# Antibody substitutions against a Cystobacterineae helix-turn-helix regulator

The target, a helix-turn-helix transcriptional regulator from Cystobacterineae (possibly just one domain of it), mixes nonpolar side chains with both basic and acidic ones. An antibody must shield the former from water without burying the latter unpaired. All structures and outcomes below are computed predictions, and none has been checked by experiment.

Target: MTARDMEATGRTLLAYLTEVRLARARELLNASDEAVSQVAHRVGYEDAATFTALFRRHHEQTPTAYRESSRGSAG

Starting antibody Fv: VH: EVQLVESGGGLVQPGGSLRLSCAASGFILSLDFMHWVRQAPGKGLEWVASILSALRYTSYADSVKGRFTISADTSKNTAYLQMNSLRAEDTAVYYCARAYHDRSDSYSYGLEFAYWGQGTLVTVSS VL: DIQMTQSPSSLSASVGDRVTITCRASQSIINYLAWYQQKPGKAPKLLIYSASTLQSGVPSRFSGSRSGTDFTLTISSLQPEDFATYYCQQDRIFPLTFGQGTKVEIK

HC and LC mark the antibody's heavy and light chains, each numbered sequentially, and residues without a prefix belong to the target. Each mutant is built from and compared with the working design, the best so far.

(1) Predicted binding strength for the mutant with HC Arg103 to Asp and HC Tyr115 to Leu is lower than for the starting design. The substitutions reverse a charge and remove a ring in CDR-H3. Neither antibody has a reliable placement on the target, so contacts cannot explain the difference.

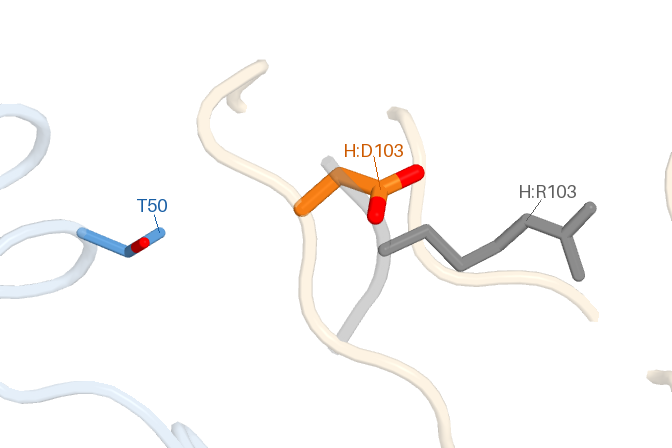
HC Arg103 to Asp with target Thr50, showing the old side chain in gray, the new one in orange and target residues in blue. These views use one predicted model apiece and draw its polar contacts as dashes; some don't hold up in repeat predictions, and the text doesn't count them.

(2) The antibody bearing HC Leu31 to Arg, HC Leu55 to Val, HC His101 to Gln and HC Tyr115 to Gly is predicted to engage the target less tightly. All three HC loops lose nonpolar or ring surface, but there is again no dependable complex to interpret. The starting design stays.

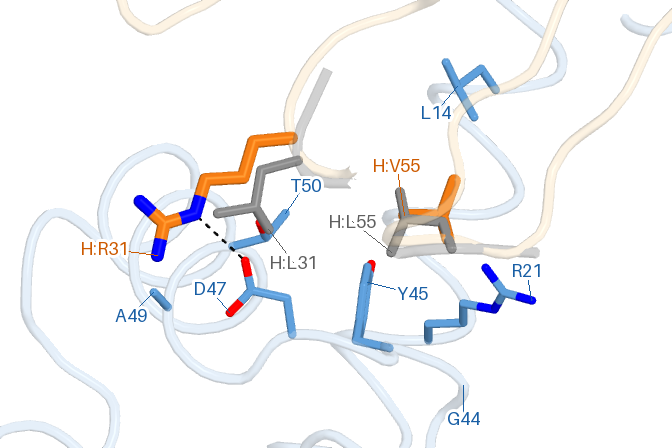
HC Leu31 to Arg and HC Leu55 to Val, with target residues including Leu14, Arg21, Tyr45 and Asp47.

(3) HC Tyr100 to Gly with LC Phe94 to Asp gives what is predicted to be a better binder. A defined complex now emerges. LC Asp94, in CDR-L3, rests against Met1 and Thr2 and forms a main-chain hydrogen bond with Met1, while HC Gly100 only grazes Glu46. Removing two bulky rings may let the loops settle, although the two effects cannot be separated. This becomes the working design.

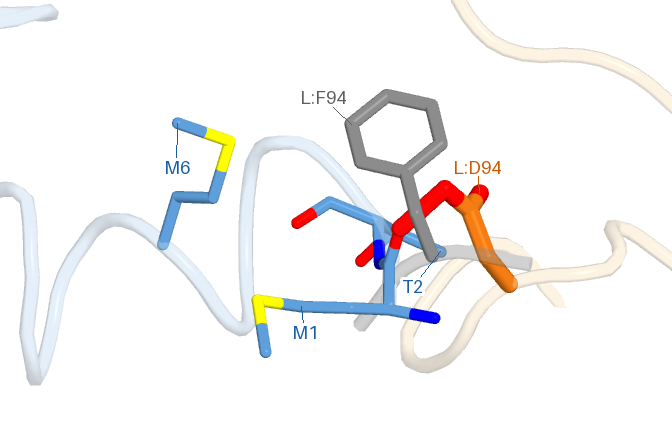
LC Phe94 to Asp, with target Met1, Thr2 and Met6.

(4) For predicted binding, the combination of HC Ile28 to Thr, HC Asp102 to Ser, HC Arg103 to Asp and LC Asp94 to Leu is strongly detrimental. In the working design, HC Ile28 of CDR-H1 lies against Arg24 and Arg42, sharing a main-chain hydrogen bond with the latter. HC Asp102 contacts Tyr45, Glu46 and Thr50 and accepts hydrogen bonds from the backbone of Glu46 and Asp47. The mutant has no clear placement, so any relief of the repulsion between HC Arg103 and Arg4 seems outweighed.

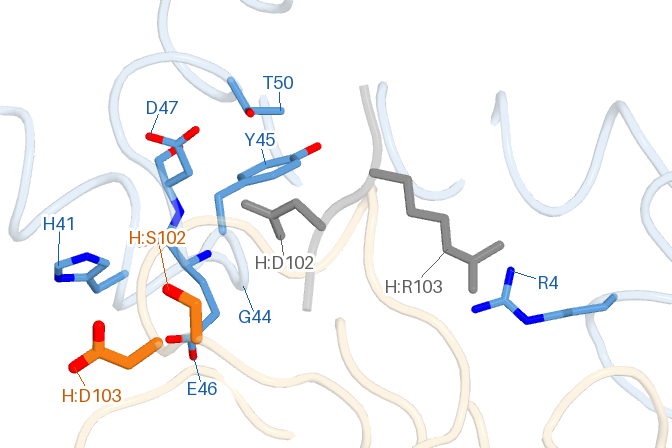
HC Asp102 to Ser and HC Arg103 to Asp, with target residues including Arg4, Tyr45, Glu46 and Asp47.

(5) LC Asp91 to Thr with LC Arg92 to Tyr seems to diminish predicted affinity. LC Asp91 forms a salt bridge with Arg4, and the backbone of LC Arg92 hydrogen-bonds to Thr2. Neutral threonine cannot replace the ion pair, which may be why the complex becomes ill-defined.

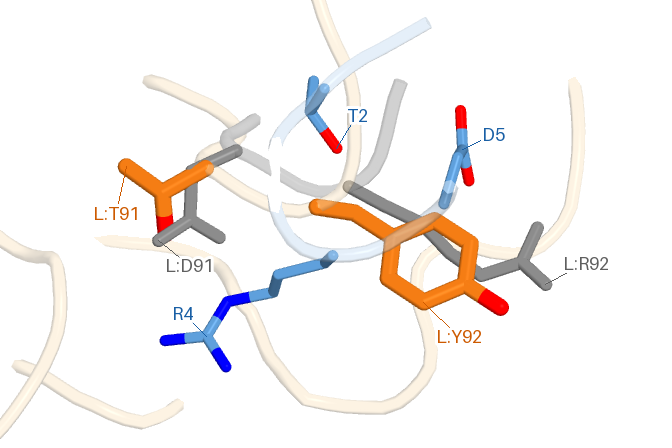
LC Asp91 to Thr and LC Arg92 to Tyr, with target Thr2, Arg4 and Asp5.

(6) In the modelling, combining HC Ile28 to Thr, HC Tyr107 to Gly, LC Ile93 to Tyr and LC Asp94 to Leu appears to compromise binding severely. Glycine removes a side chain that meets Leu54 and hydrogen-bonds to Arg57. The contacts of HC Ile28 and LC Asp94 are disturbed too, whereas LC Ile93 only brushes Met1, Thr2 and Asp5. No convincing complex remains, and no single substitution can be blamed.

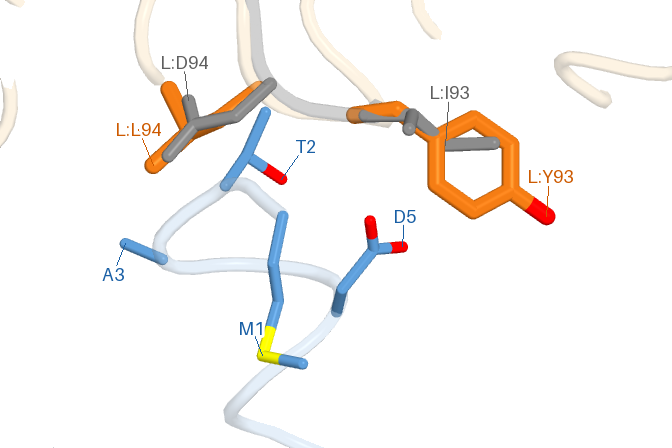
LC Ile93 to Tyr and LC Asp94 to Leu, with target Met1, Thr2, Ala3 and Asp5.

(7) Predicted binding strength with HC Ser106 to Asn and HC Gly110 to Thr is about level with the working design. HC Asn106 reaches Leu54 where serine has no lasting contact, and HC Thr110 skims Arg4 as glycine does. HC Tyr57 gains a hydrogen bond to the Met1 backbone. These additions bring no evident benefit and are not kept.

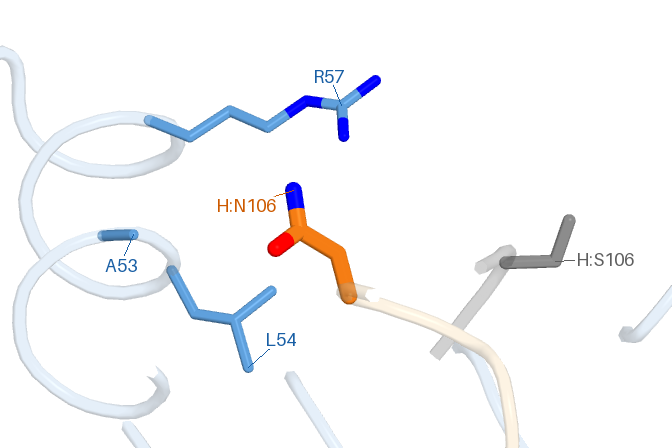
HC Ser106 to Asn, with target Ala53, Leu54 and Arg57.

(8) The mutant bearing HC Leu55 to Ile, HC Arg103 to Asp, HC Tyr107 to Leu and HC Glu112 to Tyr is expected to bind far less tightly. HC Leu55, in CDR-H2, sits on a helical patch of Leu13, Tyr16 and Leu17, which isoleucine's earlier branch point may fit poorly. HC Leu107 also lacks tyrosine's capacity to hydrogen-bond to Arg57, while HC Glu112 has no steady contact to lose. The mutant's placement is uncertain.

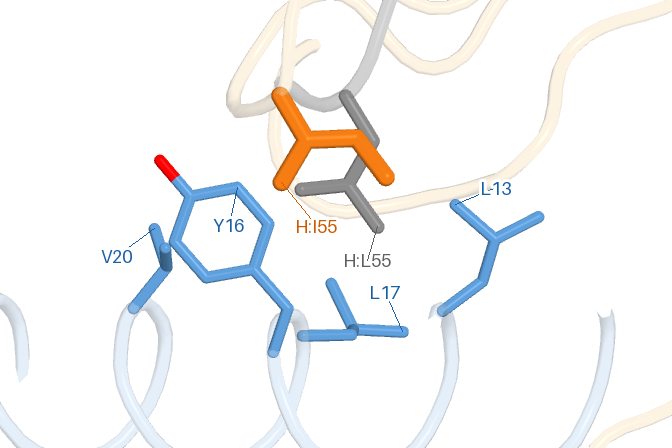
HC Leu55 to Ile, with target Leu13, Tyr16, Leu17 and Val20.

(9) HC Ile28 to Gln, HC Asp102 to Arg, HC Leu111 to Gly and LC Leu96 to His yield a much poorer predicted binder, with no settled orientation. The two leucines make only glancing contacts near the target's N-terminus, so the other positions are likelier causes. HC Gln28 is more polar than the isoleucine it replaces, and HC Arg102 offers hydrogen-bond donors where the backbone of Glu46 and Asp47 takes an acceptor.

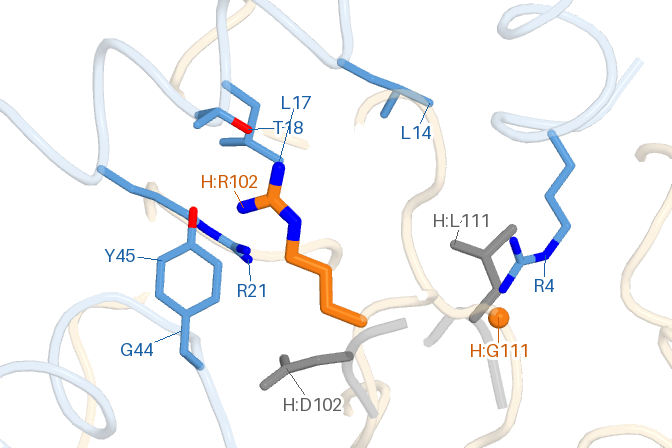
HC Asp102 to Arg and HC Leu111 to Gly, with target residues including Arg4, Leu14, Arg21 and Tyr45.

(10) As far as modelled binding goes, HC Asp102 to Leu with LC Asp94 to Phe is detrimental. Leucine resembles aspartate in shape but cannot accept the hydrogen bonds from Glu46 and Asp47. The LC substitution restores the starting ring at the position facing Met1 and Thr2. Either could account for the loss of a defined complex.

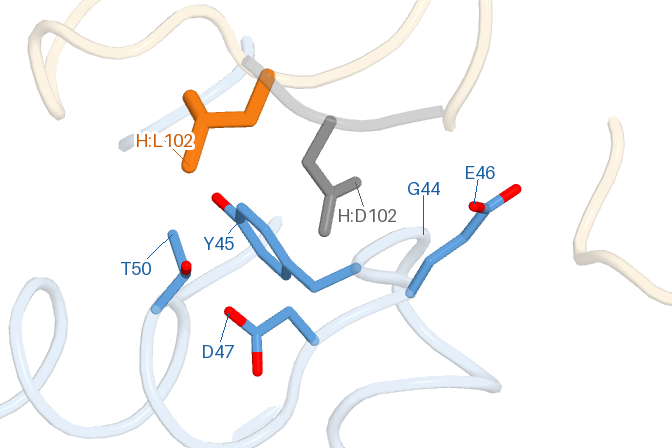
HC Asp102 to Leu, with target residues including Tyr45, Glu46, Asp47 and Thr50.

(11) HC Tyr109 to His with LC Asp94 to Ser seems to diminish predicted affinity sharply. HC Tyr109 covers Leu14 and Leu17, and its backbone hydrogen-bonds to Arg4. The smaller, more polar histidine probably suits those leucines less well. LC Ser94 could in principle keep the main-chain bond to Met1, but the mutant cannot be placed reliably.

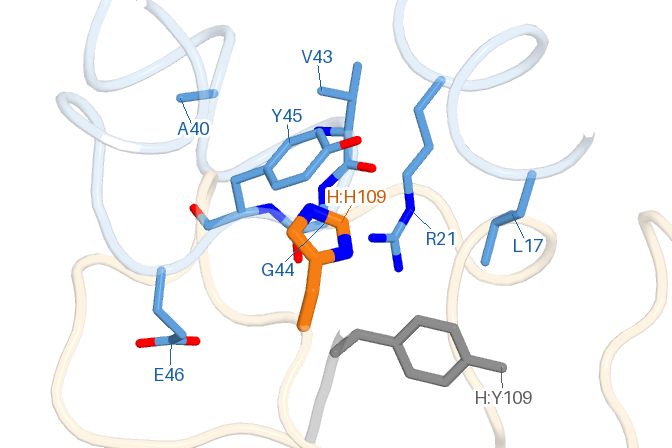
HC Tyr109 to His, with target residues including Leu17, Arg21, Val43 and Tyr45.

(12) In the modelling, combining HC Arg103 to Tyr, HC Ser108 to Asp, HC Leu111 to Met and LC Ile93 to Tyr appears to boost binding greatly. HC position 103 trades a positive charge near Arg4 for a ring against Leu14, plausibly replacing repulsion with nonpolar burial. LC Tyr93 settles on Ala3, HC Asp108 grazes Leu14, and HC Met111 makes no lasting contact. HC Asp105 gains a salt bridge with Arg57, while HC Tyr57 leaves Met6 and HC Tyr109 leaves Leu17. The gain belongs to the set, and all four are carried forward.

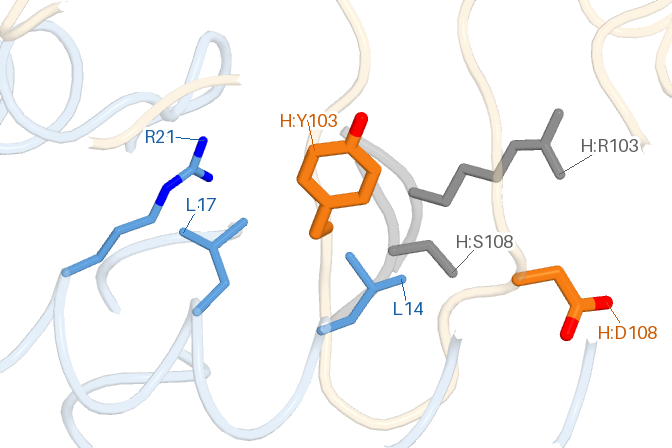
HC Arg103 to Tyr and HC Ser108 to Asp, with target Leu14, Leu17 and Arg21.

(13) Predicted binding strength with HC Ser106 to Pro and LC Ile30 to Ser is higher than for the working design. HC Ser106 only brushes Arg11, whereas proline lies against Ala15 and hydrogen-bonds through its backbone to Thr12. HC Tyr107 also comes to rest on Thr12, though the HC Asp105 salt bridge is lost. Proline may stiffen CDR-H3 in a useful shape, while LC position 30 has no steady contact in either form. Both substitutions are retained.

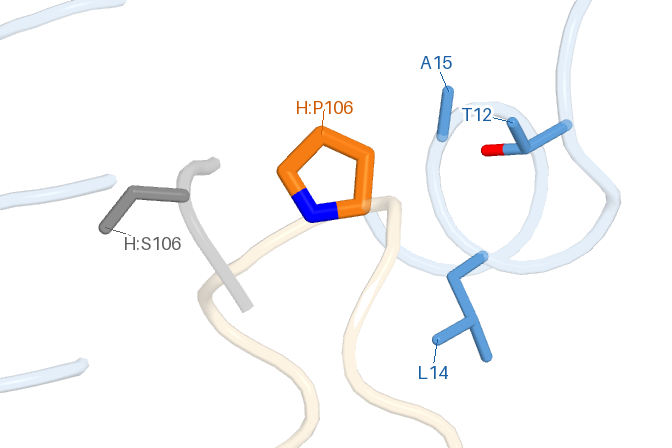
HC Ser106 to Pro, with target Thr12, Leu14 and Ala15.

(14) The antibody bearing HC Leu55 to Ile, HC Tyr57 to Arg, HC Pro106 to Thr and HC Tyr107 to Asp is predicted to engage the target far less tightly. HC Ile55 keeps Leu13 and Tyr16 but loses Leu17 and Val20, and HC Arg57 exchanges Ala3 for Met1. HC positions 106 and 107 release Thr12 and Ala15. HC Leu31, HC Phe33 and HC Leu52 also lose contacts with Val20, Leu14 and Leu13, respectively, suggesting that the whole nonpolar patch loosens.

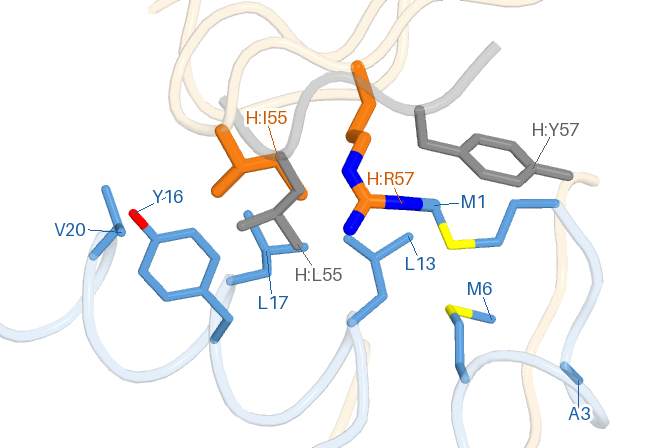
HC Leu55 to Ile and HC Tyr57 to Arg, with target residues including Leu13, Tyr16, Leu17 and Val20.

(15) HC Asp102 to Ser, HC Tyr103 to Asp, HC Pro106 to Leu and HC Asp108 to Ser make a much poorer predicted binder, without a well-defined complex. The mutant gives up the carboxylate that binds the Glu46 and Asp47 backbone, the ring now covering Leu14 and Leu17, and the proline at Thr12 and Ala15. These losses probably matter more than the faint contact of HC Asp108.

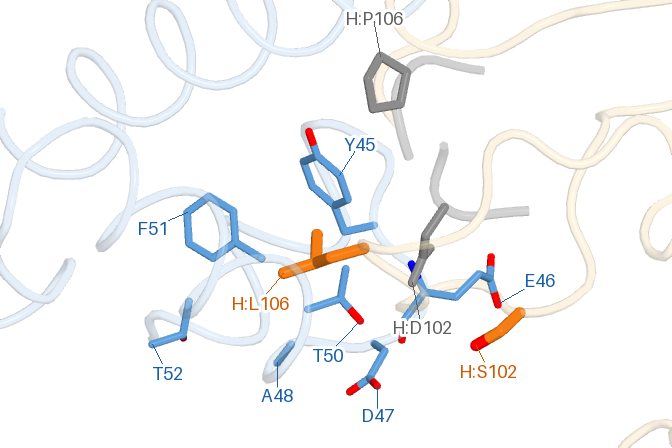
HC Asp102 to Ser and HC Pro106 to Leu, with target residues including Tyr45, Glu46, Asp47 and Thr50.

(16) For predicted binding, the set of HC Asp102 to Ser, HC Tyr103 to Asp, HC Ser104 to Asp and HC Pro106 to Thr is strongly detrimental. The antibody shifts. HC Ser102 hydrogen-bonds to Arg21 but not to the Glu46 and Asp47 backbone, and HC Asp103 leaves the leucines to sit near the like-charged Glu46. HC Asp104 loses Leu54, and HC Thr106 makes no lasting contact. The salt bridge from HC Arg98 to Glu46 and the contact of HC Leu55 with Val20 also disappear.

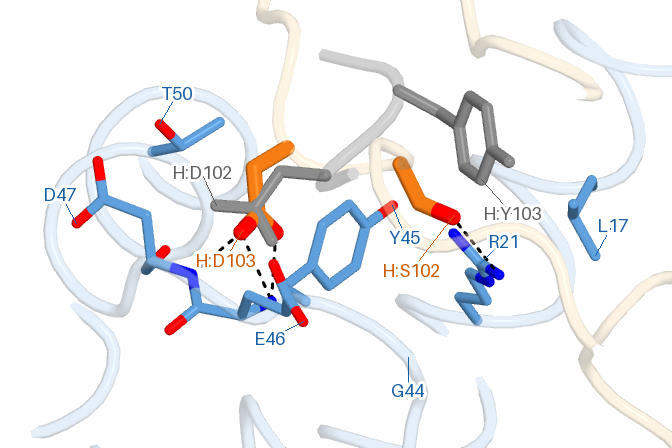
HC Asp102 to Ser and HC Tyr103 to Asp, with target residues including Leu17, Arg21, Glu46 and Asp47.

(17) HC Ser104 to Asp with HC Glu112 to Leu seems to diminish predicted affinity greatly. HC Ser104 fits against Leu54, whereas aspartate finds no steady partner, perhaps because a charge is costly beside leucine. HC position 112 has no persistent contact before or after, though it could influence loop shape. The antibody moves, HC Phe33 loses Leu14, and HC Pro106 and HC Tyr107 lose Thr12.

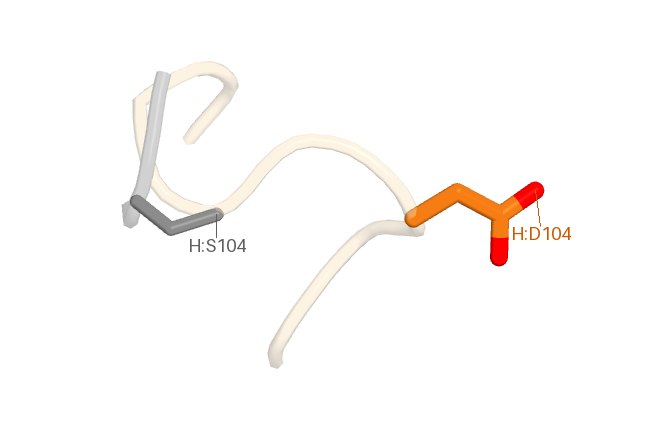
HC Ser104 to Asp, with no target residue close enough to be drawn.

The best design overall is mutant 13, which has a well-defined modelled interface and is predicted to bind far better than the start. It carries HC Tyr100 to Gly, HC Arg103 to Tyr, HC Ser106 to Pro, HC Ser108 to Asp, HC Leu111 to Met, LC Ile30 to Ser, LC Ile93 to Tyr and LC Phe94 to Asp.

Final design: VH: EVQLVESGGGLVQPGGSLRLSCAASGFILSLDFMHWVRQAPGKGLEWVASILSALRYTSYADSVKGRFTISADTSKNTAYLQMNSLRAEDTAVYYCARAGHDYSDPYDYGMEFAYWGQGTLVTVSS VL: DIQMTQSPSSLSASVGDRVTITCRASQSISNYLAWYQQKPGKAPKLLIYSASTLQSGVPSRFSGSRSGTDFTLTISSLQPEDFATYYCQQDRYDPLTFGQGTKVEIK

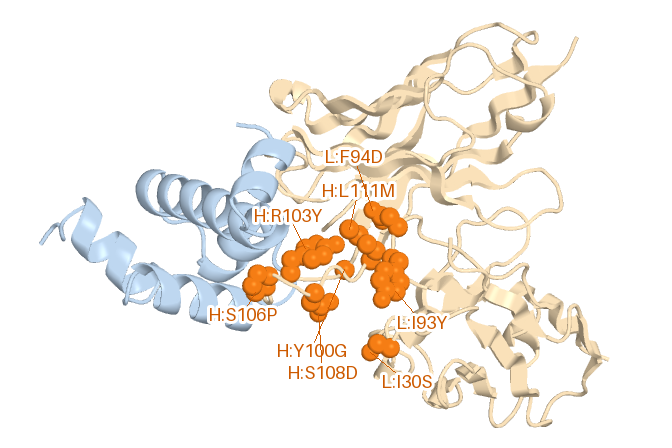
The whole final complex, with the target in pale blue, the antibody in pale orange and side chains that differ from the start as orange spheres.

The predictions favor an interface carried by the heavy chain, with nonpolar side chains over the helical patch from Leu13 to Val20. Leucines at HC 31, 52 and 55 and aromatic rings at HC 33, 57, 103 and 109 provide that cover, and HC Ile28 extends it to Arg24 and Arg42. At the edges, they favor proline at HC 106 and tyrosine at HC 107 against Thr12, and a small, uncharged residue at HC 104 against Leu54.

The favored polar groups have specific partners. HC Asp32 pairs with Arg21, HC Arg98 and HC Tyr115 hold Glu46, and HC Asp102 accepts hydrogen bonds from the backbone of Glu46 and Asp47 despite the nearby negative charge.

The predictions argue against a charge at HC 103 or 104, against isoleucine or valine at HC 55, and against replacing HC Ile28, HC Asp102, HC Pro106 or LC Asp94. Because every mutant carries several substitutions, these preferences are inferred from combinations and are not established for any one position.